The target is a CENP-V/GFA domain-containing protein from Alphaproteobacteria, possibly a single domain of a longer chain. Its binding site combines strands and loops with a short stretch of helix.

Target sequence: MTLYKGSCHCGAIAVELETETDPAEIDVRECQCSFCRAHGAVSASDSNGLIRYIERKPGSIHRYRFGSKTCDFIICRHCGVYLGATMEDDETPGYSTTQIKHFEDRALFTKQTKHPDYDGEPLEYRLARRRKNWTPIAG

The binder is a nanobody, numbered sequentially along its chain rather than by an antibody scheme.

Starting sequence: QVQLVESGGGLVQAGGSLRLSCAASGIILSKLRVAWYRQDPGKQRALVARINFGGETYYDDSVKGRFTISRDNAKNTVHLQMNSLKPEDTAVYYCNALDVREFRRYWGQGTQVTVSS

Predicted starting complex, target first:
Amino acid sequence: MTLYKGSCHCGAIAVELETETDPAEIDVRECQCSFCRAHGAVSASDSNGLIRYIERKPGSIHRYRFGSKTCDFIICRHCGVYLGATMEDDETPGYSTTQIKHFEDRALFTKQTKHPDYDGEPLEYRLARRRKNWTPIAG
Amino acid sequence: QVQLVESGGGLVQAGGSLRLSCAASGIILSKLRVAWYRQDPGKQRALVARINFGGETYYDDSVKGRFTISRDNAKNTVHLQMNSLKPEDTAVYYCNALDVREFRRYWGQGTQVTVSS
């Protein structure tokens, strides 16, 4: 059981990932959508982990949506760092995929990066994939 | 104190069935993600079946069509119905509950399943 800590550049938003999974075995993906390409985003998901985003300064989270608008992209409104995406579930806490580069222990996330292209994926498949693979968000 | 207690393991012949139960005290399972893991000697625990917060289920490919995870909210229990058992299903099976409010994960003590040929 290990707690991994990260933050945006200015520290206003912290990220905590709690998992029993070895970081070297956690899937890492570079999504090919235009938003992720613009950020060079490399993200990890652990369906057996727990993640939370913590506002150390209240109101620091800016939530951006585009395309199908099925998830929020978490950006610090002060320093502009993109931290990860979240998808809320109607009756339960949501799910997240989070950038690995903001973790203090980022060098431990060594699994070979996949480069999926989700353009054109039907909405129902996209939601199911996230529910299967993304990291549960702590409430 | 939160406790998860597995039951229903045992010895069974190949092709047989077992029903595992995970009973909880100190926490309400109906709002948690609950999963069954298996552990082989010297290996890490591997996910077998999961029931998510909204009731959606997931199964490892090796057990699809044979195992069914279900929740009984009235009894605060989660079950794993194990049909068409094979010798390779032999392992210790653990119940796991994920409590997102407390940022915590809970494990049961495990129950042995042994499938003879």
């Amino acid at each position: 059981m290990t707690l991994y800590k990260g933050s945006c550049h200015c520290g206003a938003i912290a990220v905590e990932l709690e998992t029993e999974t070895d970081p070297a075995e956690i899937d890492v993906r570079e999504c090919q959508c235009s938003f992720c390409r613009a950020h060079g985003a490399v993200s990890a998901s652990d369906s057996n982990g727990l993640i939370r985003y913590i506002e150390r300064k209240p109101g620091s989270i800016h939530r951006y949506r585009f395309g199908s608008k099925t998830c929020d992209f978490i950006i610090c409104r002060h320093c502009g760092v993109y931290l990860g995406a979240t998808m809320e579930d109607d009756e339960t806490p949501g799910y997240s995929t989070t950038q690995i580069k903001h973790f203090e222990d980022r060098a431990l996330f060594t699994k070979q990066t996949k480069h999926p292209d989700y353009d054109g994926e039907p909405l129902e498949y996209r939601l199911a994939r996230r529910r299967k693979n993304w990291t549960p968000i702590a409430g | 104190q939160v406790q998860l207690v597995e039951s229903g393991g045992g010895l069974v012949q190949a092709g047989g069935s077992l029903r595992l139960s995970c009973a909880a005290s100190g926490i309400i399972l109906s709002k948690l993600r609950v999963a069954w893991y298996r552990q082989d000697p010297g290996k890490q625990r591997a996910l077998v079946a999961r029931i998510n917060f909204g009731g959606e289920t997931y199964y490892d490919d090796s057990v699809k069509g044979r195992f069914t995870i279900s929740r009984d909210n009235a009894k605060n229990t989660v079950h794993l119905q194990m049909n068409s058992l094979k010798p390779e299903d032999t392992a210790v099976y653990y119940c796991n509950a994920l409590d997102v409010r407390e940022f915590r994960r809970y494990w049961g003590q495990g129950t042995q399943v042994t499938v003879s040929s």

All structures and outcomes here are computed, and none is confirmed by experiment. Each candidate is compared with the parent, the best design so far.

## Candidate 1

Q: What does R33T/L98I do to the predicted strength of the complex?

A: It weakens it. In the parent, Arg33 in CDR1 hydrogen-bonds to the target's Ser47 backbone, and Leu98 in CDR3 rests against the target's Leu50 and Pro136. The candidate has no reliable pose, so the cause stays unclear.

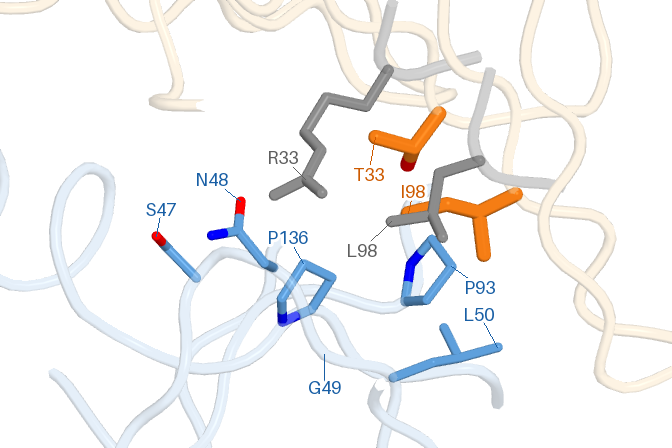
R33T/L98I near target Ser47, Leu50 and Pro136, with old side chains gray, new ones orange and target residues blue. Each close-up shows one of several predicted models, with close polar atoms joined by dashes; the text follows the consensus of the predictions, so the two can differ.

## Candidate 2

Q: Could you tell me whether F53M/Y58F improves the predicted affinity?

A: No, it drops sharply. In CDR2, Phe53 lies against the target's Thr92, Pro93 and Pro136, and Tyr58 against its Lys132. The swaps remove a ring and a hydroxyl, respectively, but the resulting pose is too uncertain to interpret.

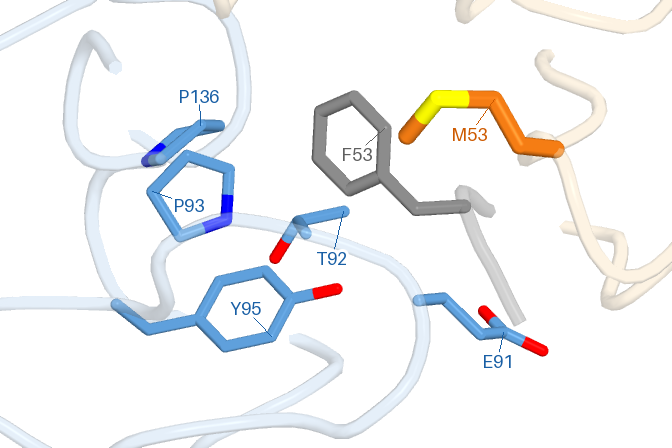
F53M near target Thr92, Pro93 and Pro136.

## Candidate 3

Q: What consequence does R33I/F103L/R105E have for modelled binding?

A: It becomes much weaker, with no dependable pose. Besides losing Arg33, the binder shrinks Phe103, a CDR3 ring covering the target's strands around Leu50. It also reverses the charge of Arg105, which pairs with the target's Glu18, so repulsion may contribute.

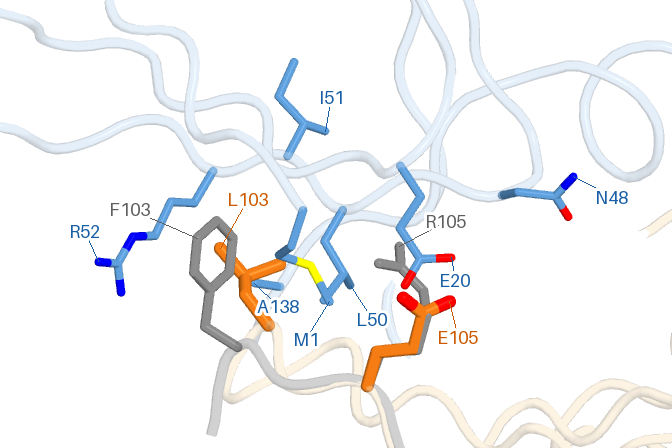
F103L/R105E overlaid on the parent's pose, near target Glu20, Asn48, Leu50 and Arg52.

## Candidate 4

Q: Is R33T/N52K a predicted improvement over the parent?

A: Yes, and it becomes the parent. In CDR2, Asn52 only grazes the target, whereas the longer Lys52 hydrogen-bonds to the target's Arg131 backbone. Thr33 gives up the Ser47 bond, and other contacts with target Asn48, Lys132 and Pro136 disappear. Lysine's reach may help, though neither swap is tested alone.

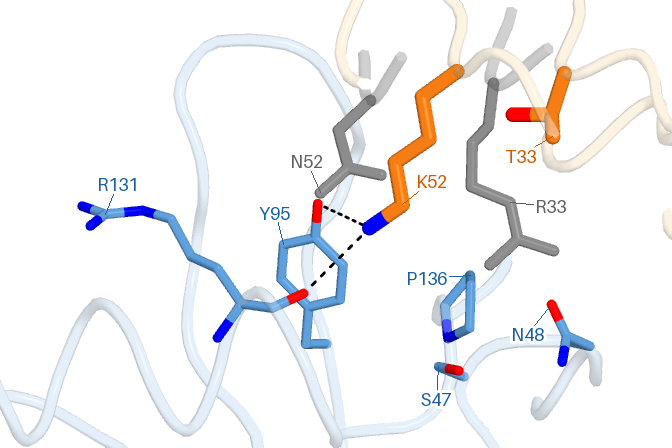
R33T/N52K near target Ser47, Tyr95 and Arg131.

## Candidate 5

Q: What does F53M/Y58F/L98I do to the computed strength of the complex?

A: It weakens it greatly. In this parent, Phe53 touches the target's Glu91, Leu98 touches its Leu50, and Tyr58 has no lasting contact. The candidate finds no convincing pose, and these contacts do not explain why.

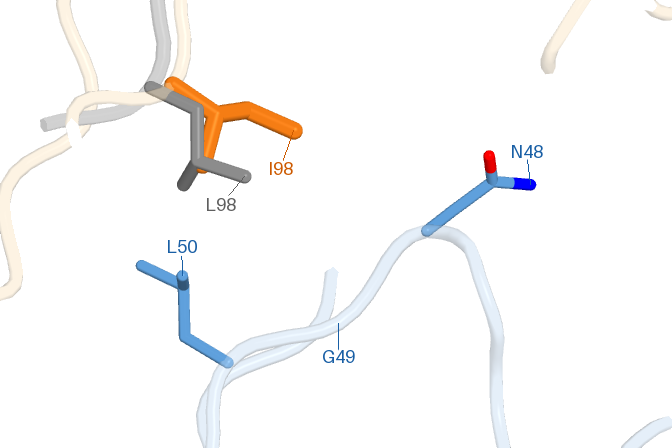
L98I near target Asn48, Gly49 and Leu50.

## Candidate 6

Q: Could you tell me whether R50S/F53M/L98I improves the expected affinity?

A: Yes, greatly, and all three swaps carry forward. In CDR2, Ser50 drops the arginine's hydrogen bond to target Asn48, and Met53 only brushes target Glu91. Ile98 meets target Pro136 in place of Leu50.

The pose shifts: Lys52 leaves target Arg131, Thr33 reaches target Pro93, and framework Gln44 hydrogen-bonds to target Thr21 and Asp46. Candidate 5 shares F53M/L98I, which suggests that shortening Arg50, keeping Tyr58, or both permit this arrangement.

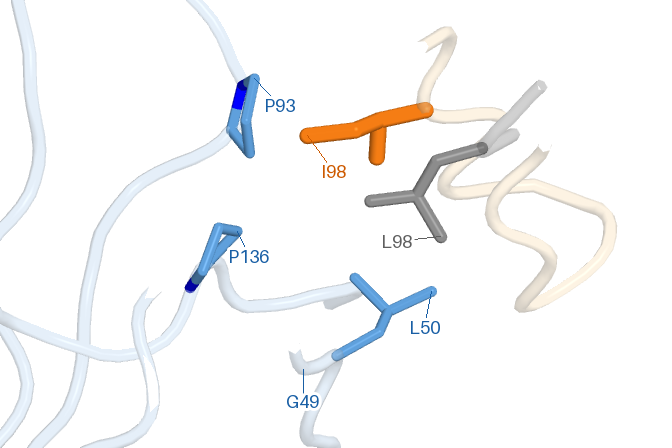
L98I near target Leu50, Pro93 and Pro136.

## Candidate 7

Q: What consequence does I98R/F103Y have for predicted binding?

A: It becomes far weaker, and the pose is unresolved. Ile98 sits on the target's Pro136, while Phe103 spans its Glu16, Glu18, Leu50, Ile51, Arg52 and Ala138. Adding a charge or a hydroxyl at these packed positions may be costly.

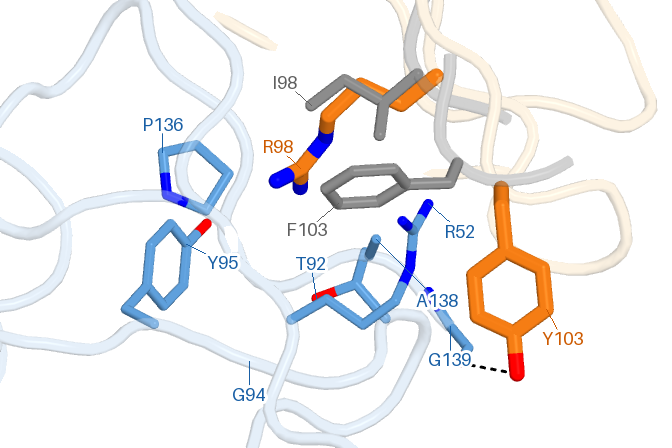
I98R/F103Y near target Arg52, Pro136 and Ala138.

## Candidate 8

Q: Is G55P/E56R a modelled improvement over the parent?

A: No, it's on par, so the parent stays. In CDR2, Glu56 lies close to the target's like-charged Asp90 and Glu91, and Arg56 turns this into a salt bridge with Asp90. However, position 56 loses its backbone hydrogen bond to Glu91, and Pro55 loses glycine's faint contact there. Gains and losses may cancel.

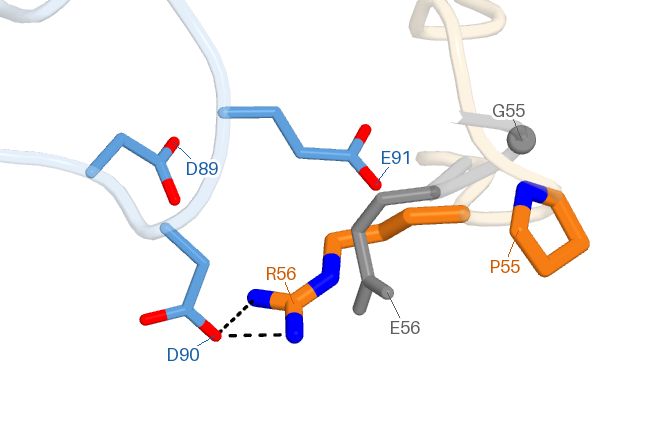
G55P/E56R near target Asp89, Asp90 and Glu91.

## Candidate 9

Q: What does K52Q/E56M do to the predicted strength of the complex?

A: It weakens it. Lys52 now forms a salt bridge with the target's Asp89 and hydrogen-bonds to the backbone of its Glu91 and Pro93. Neutral Gln52 still bonds to that loop but loses the salt bridge. Met56 removes a like charge, yet the backbone bonds from binder positions 54 and 56 to Glu91 vanish. The looser grip probably outweighs that relief.

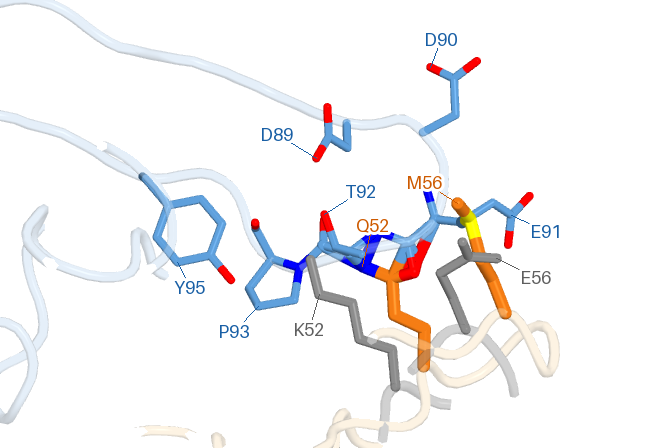
K52Q/E56M near target Asp89, Glu91 and Pro93.

## Candidate 10

Q: Could you tell me whether T33Q/Y58F improves the computed affinity?

A: Yes, and this is the new parent. Gln33 stays against target Pro93, though threonine's bond to the Thr92 backbone goes. Where Tyr58 touches only Arg131, Phe58 lies along the target's helix at Ala128, Arg131 and Lys132, and framework Asp60 also reaches Lys132.

Without its hydroxyl, the ring may nestle better against the hydrocarbon parts of these side chains. Y58F also appears in two earlier losing candidates, so any benefit seems to depend on context.

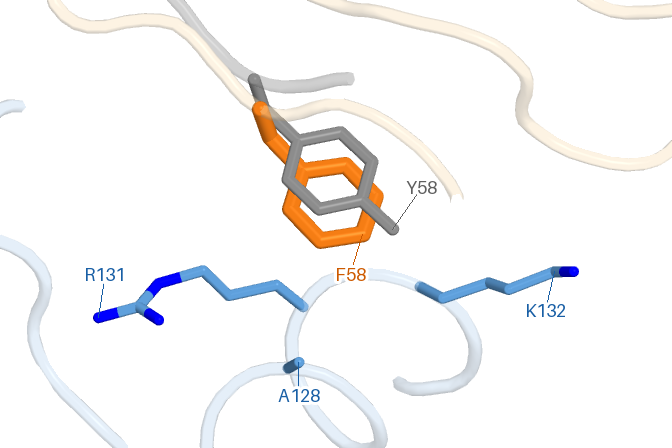
Y58F near target Ala128, Arg131 and Lys132.

## Candidate 11

Q: What consequence does F58Y/F103L have for expected binding?

A: It becomes much weaker, with no trustworthy pose. Tyr58 restores the hydroxyl beside the target's helix, and Leu103 offers its strands less surface than phenylalanine does. Earlier parents dock with Tyr58, so suspicion falls mainly on Leu103.

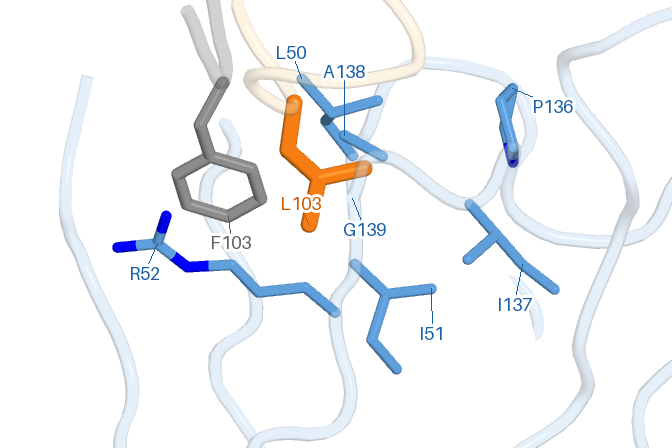
F103L overlaid on the parent's pose, near target Leu50, Ile51, Arg52 and Ala138.

## Candidate 12

Q: Is G54S/V100S/R105E a predicted improvement over the parent?

A: No, it's a long step backward, and its placement is uncertain. In the parent, Gly54 bonds through its backbone to target Glu91, Val100 touches target Pro93 and Ala138, and Arg105 hydrogen-bonds to the target's Ser47 and Gly49 backbone. Serine is less hydrophobic than valine, and glutamate cannot donate arginine's hydrogen bonds, so several losses may combine.

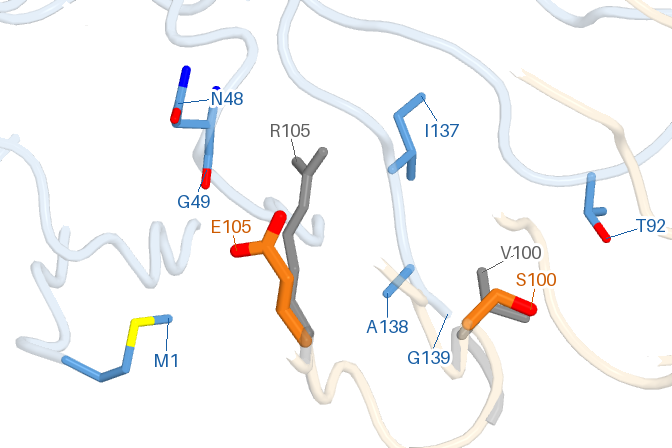
V100S/R105E overlaid on the parent's pose, near target Asn48, Gly49 and Ala138.

## Candidate 13

Q: What does I98R/R105E do to the modelled strength of the complex?

A: It weakens it severely, leaving no credible pose. Arg98 brings a charge to the nonpolar contact with target Pro136, while Glu105 replaces the donor facing the target's Ser47 and Gly49. Either could be responsible.

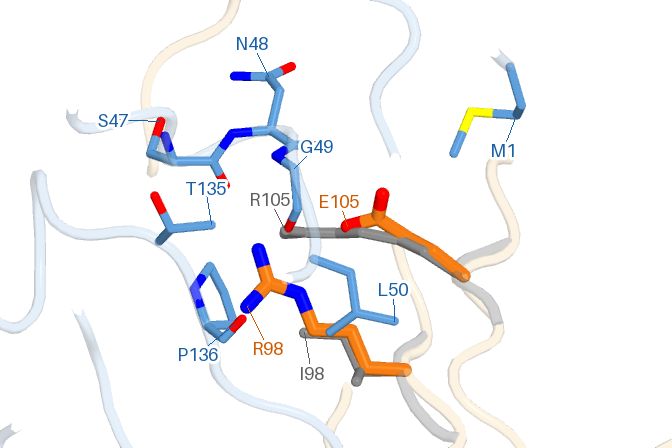
I98R/R105E overlaid on the parent's pose, near target Ser47, Gly49 and Pro136.

## Candidate 14

Q: Could you tell me whether K52D/F103I improves the predicted affinity?

A: No, it falls steeply, and no clear pose emerges. Asp52 puts a negative charge where lysine pairs with target Asp89 and hydrogen-bonds to target Tyr95. Ile103 replaces the flat ring on the target's strands with a smaller, branched group. Both plausibly hurt.

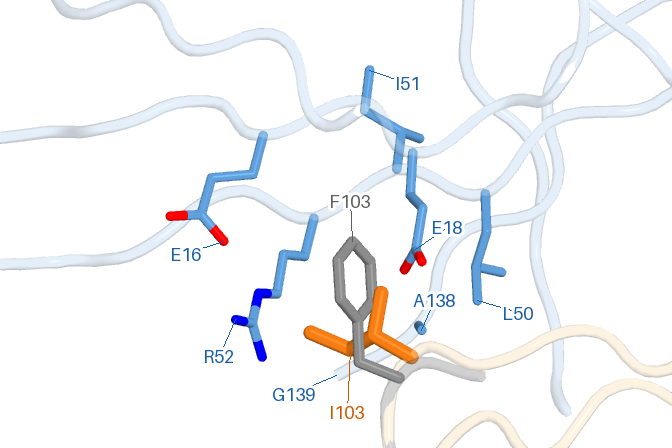
F103I overlaid on the parent's pose, near target Glu18, Leu50 and Arg52.

## Candidate 15

Q: What consequence does F58Y/R105L have for computed binding?

A: It becomes weaker. On the target's helix, Tyr58 keeps only Arg131, and the binder's Asp60 leaves Lys132. Leu105 rests against target Met1, Gly49 and Leu50 but cannot make arginine's hydrogen bonds. Packing alone seems a poor substitute, though the two effects cannot be separated.

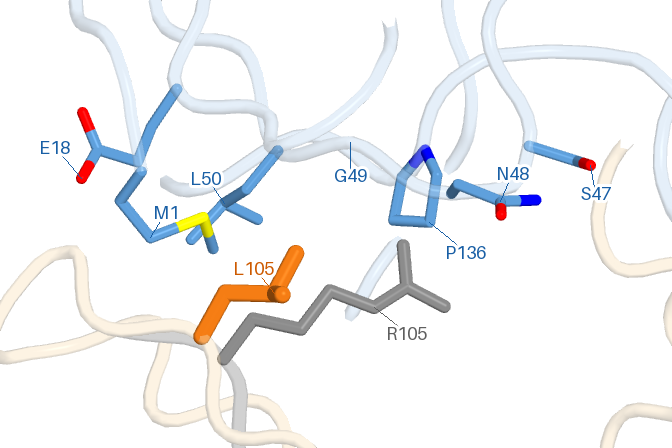
R105L near target Met1, Ser47, Gly49 and Leu50.

## Candidate 16

Q: Is K52Y/I98R/F103L a predicted improvement over the parent?

A: No, it's a large step backward, without a reliable pose. Tyr52 lacks the charge that pairs with target Asp89, Arg98 adds one beside target Pro136, and Leu103 removes the ring from the target's strands. No single swap can be blamed.

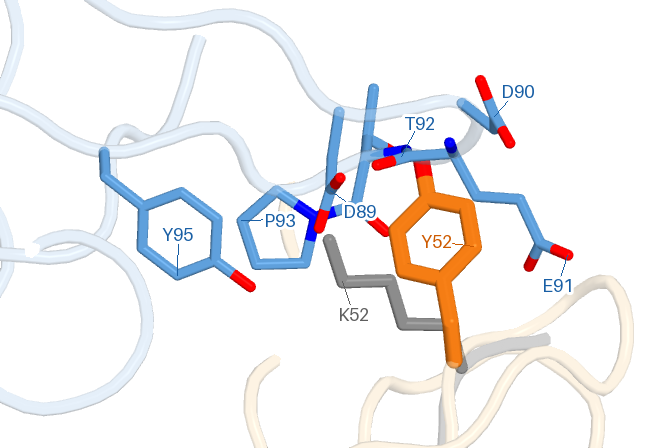
K52Y overlaid on the parent's pose, near target Asp89, Glu91 and Tyr95.

## What the target wants

The best design is candidate 10, which differs from the start by R33Q/R50S/N52K/F53M/Y58F/L98I. It is predicted to bind far better than the start, with a confidently modelled interface.

Final sequence: QVQLVESGGGLVQAGGSLRLSCAASGIILSKLQVAWYRQDPGKQRALVASIKMGGETFYDDSVKGRFTISRDNAKNTVHLQMNSLKPEDTAVYYCNAIDVREFRRYWGQGTQVTVSS

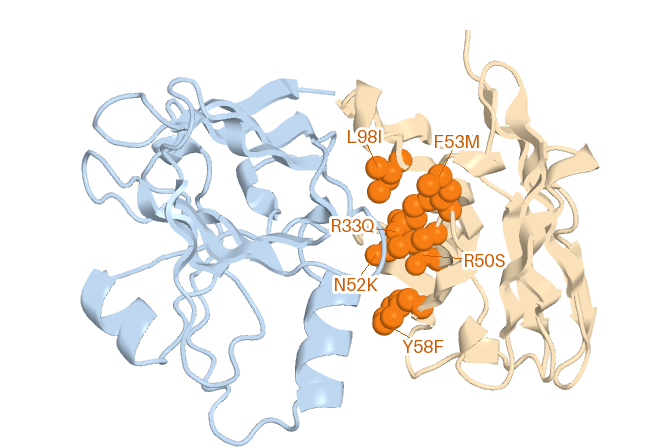
The final complex, with the target pale blue, the binder pale orange and side chains that differ from the start as orange spheres.

At the target's acidic loop, the predictions favor a long, positive Lys52 reaching Asp89, supported by backbone hydrogen bonds from binder positions 53, 54 and 56 to Glu91. They favor Phe103 across the target's strands, Phe58 along its helix, and Arg105 donating hydrogen bonds to its Ser47 and Gly49 backbone.

Nonpolar Ile98 and Val100 suit the target's Pro136, Pro93 and Ala138, with Gln33 also resting on Pro93. A small Ser50 accompanies the preferred pose, in which framework Gln44, Arg45 and Asp60 add polar contacts.

The predictions argue against replacing Phe103, Lys52 or Arg105, especially with an acid at the latter two, and against arginine at binder position 98. Because every candidate combines swaps, these preferences are inferences, and each is best judged in the pose where it arises.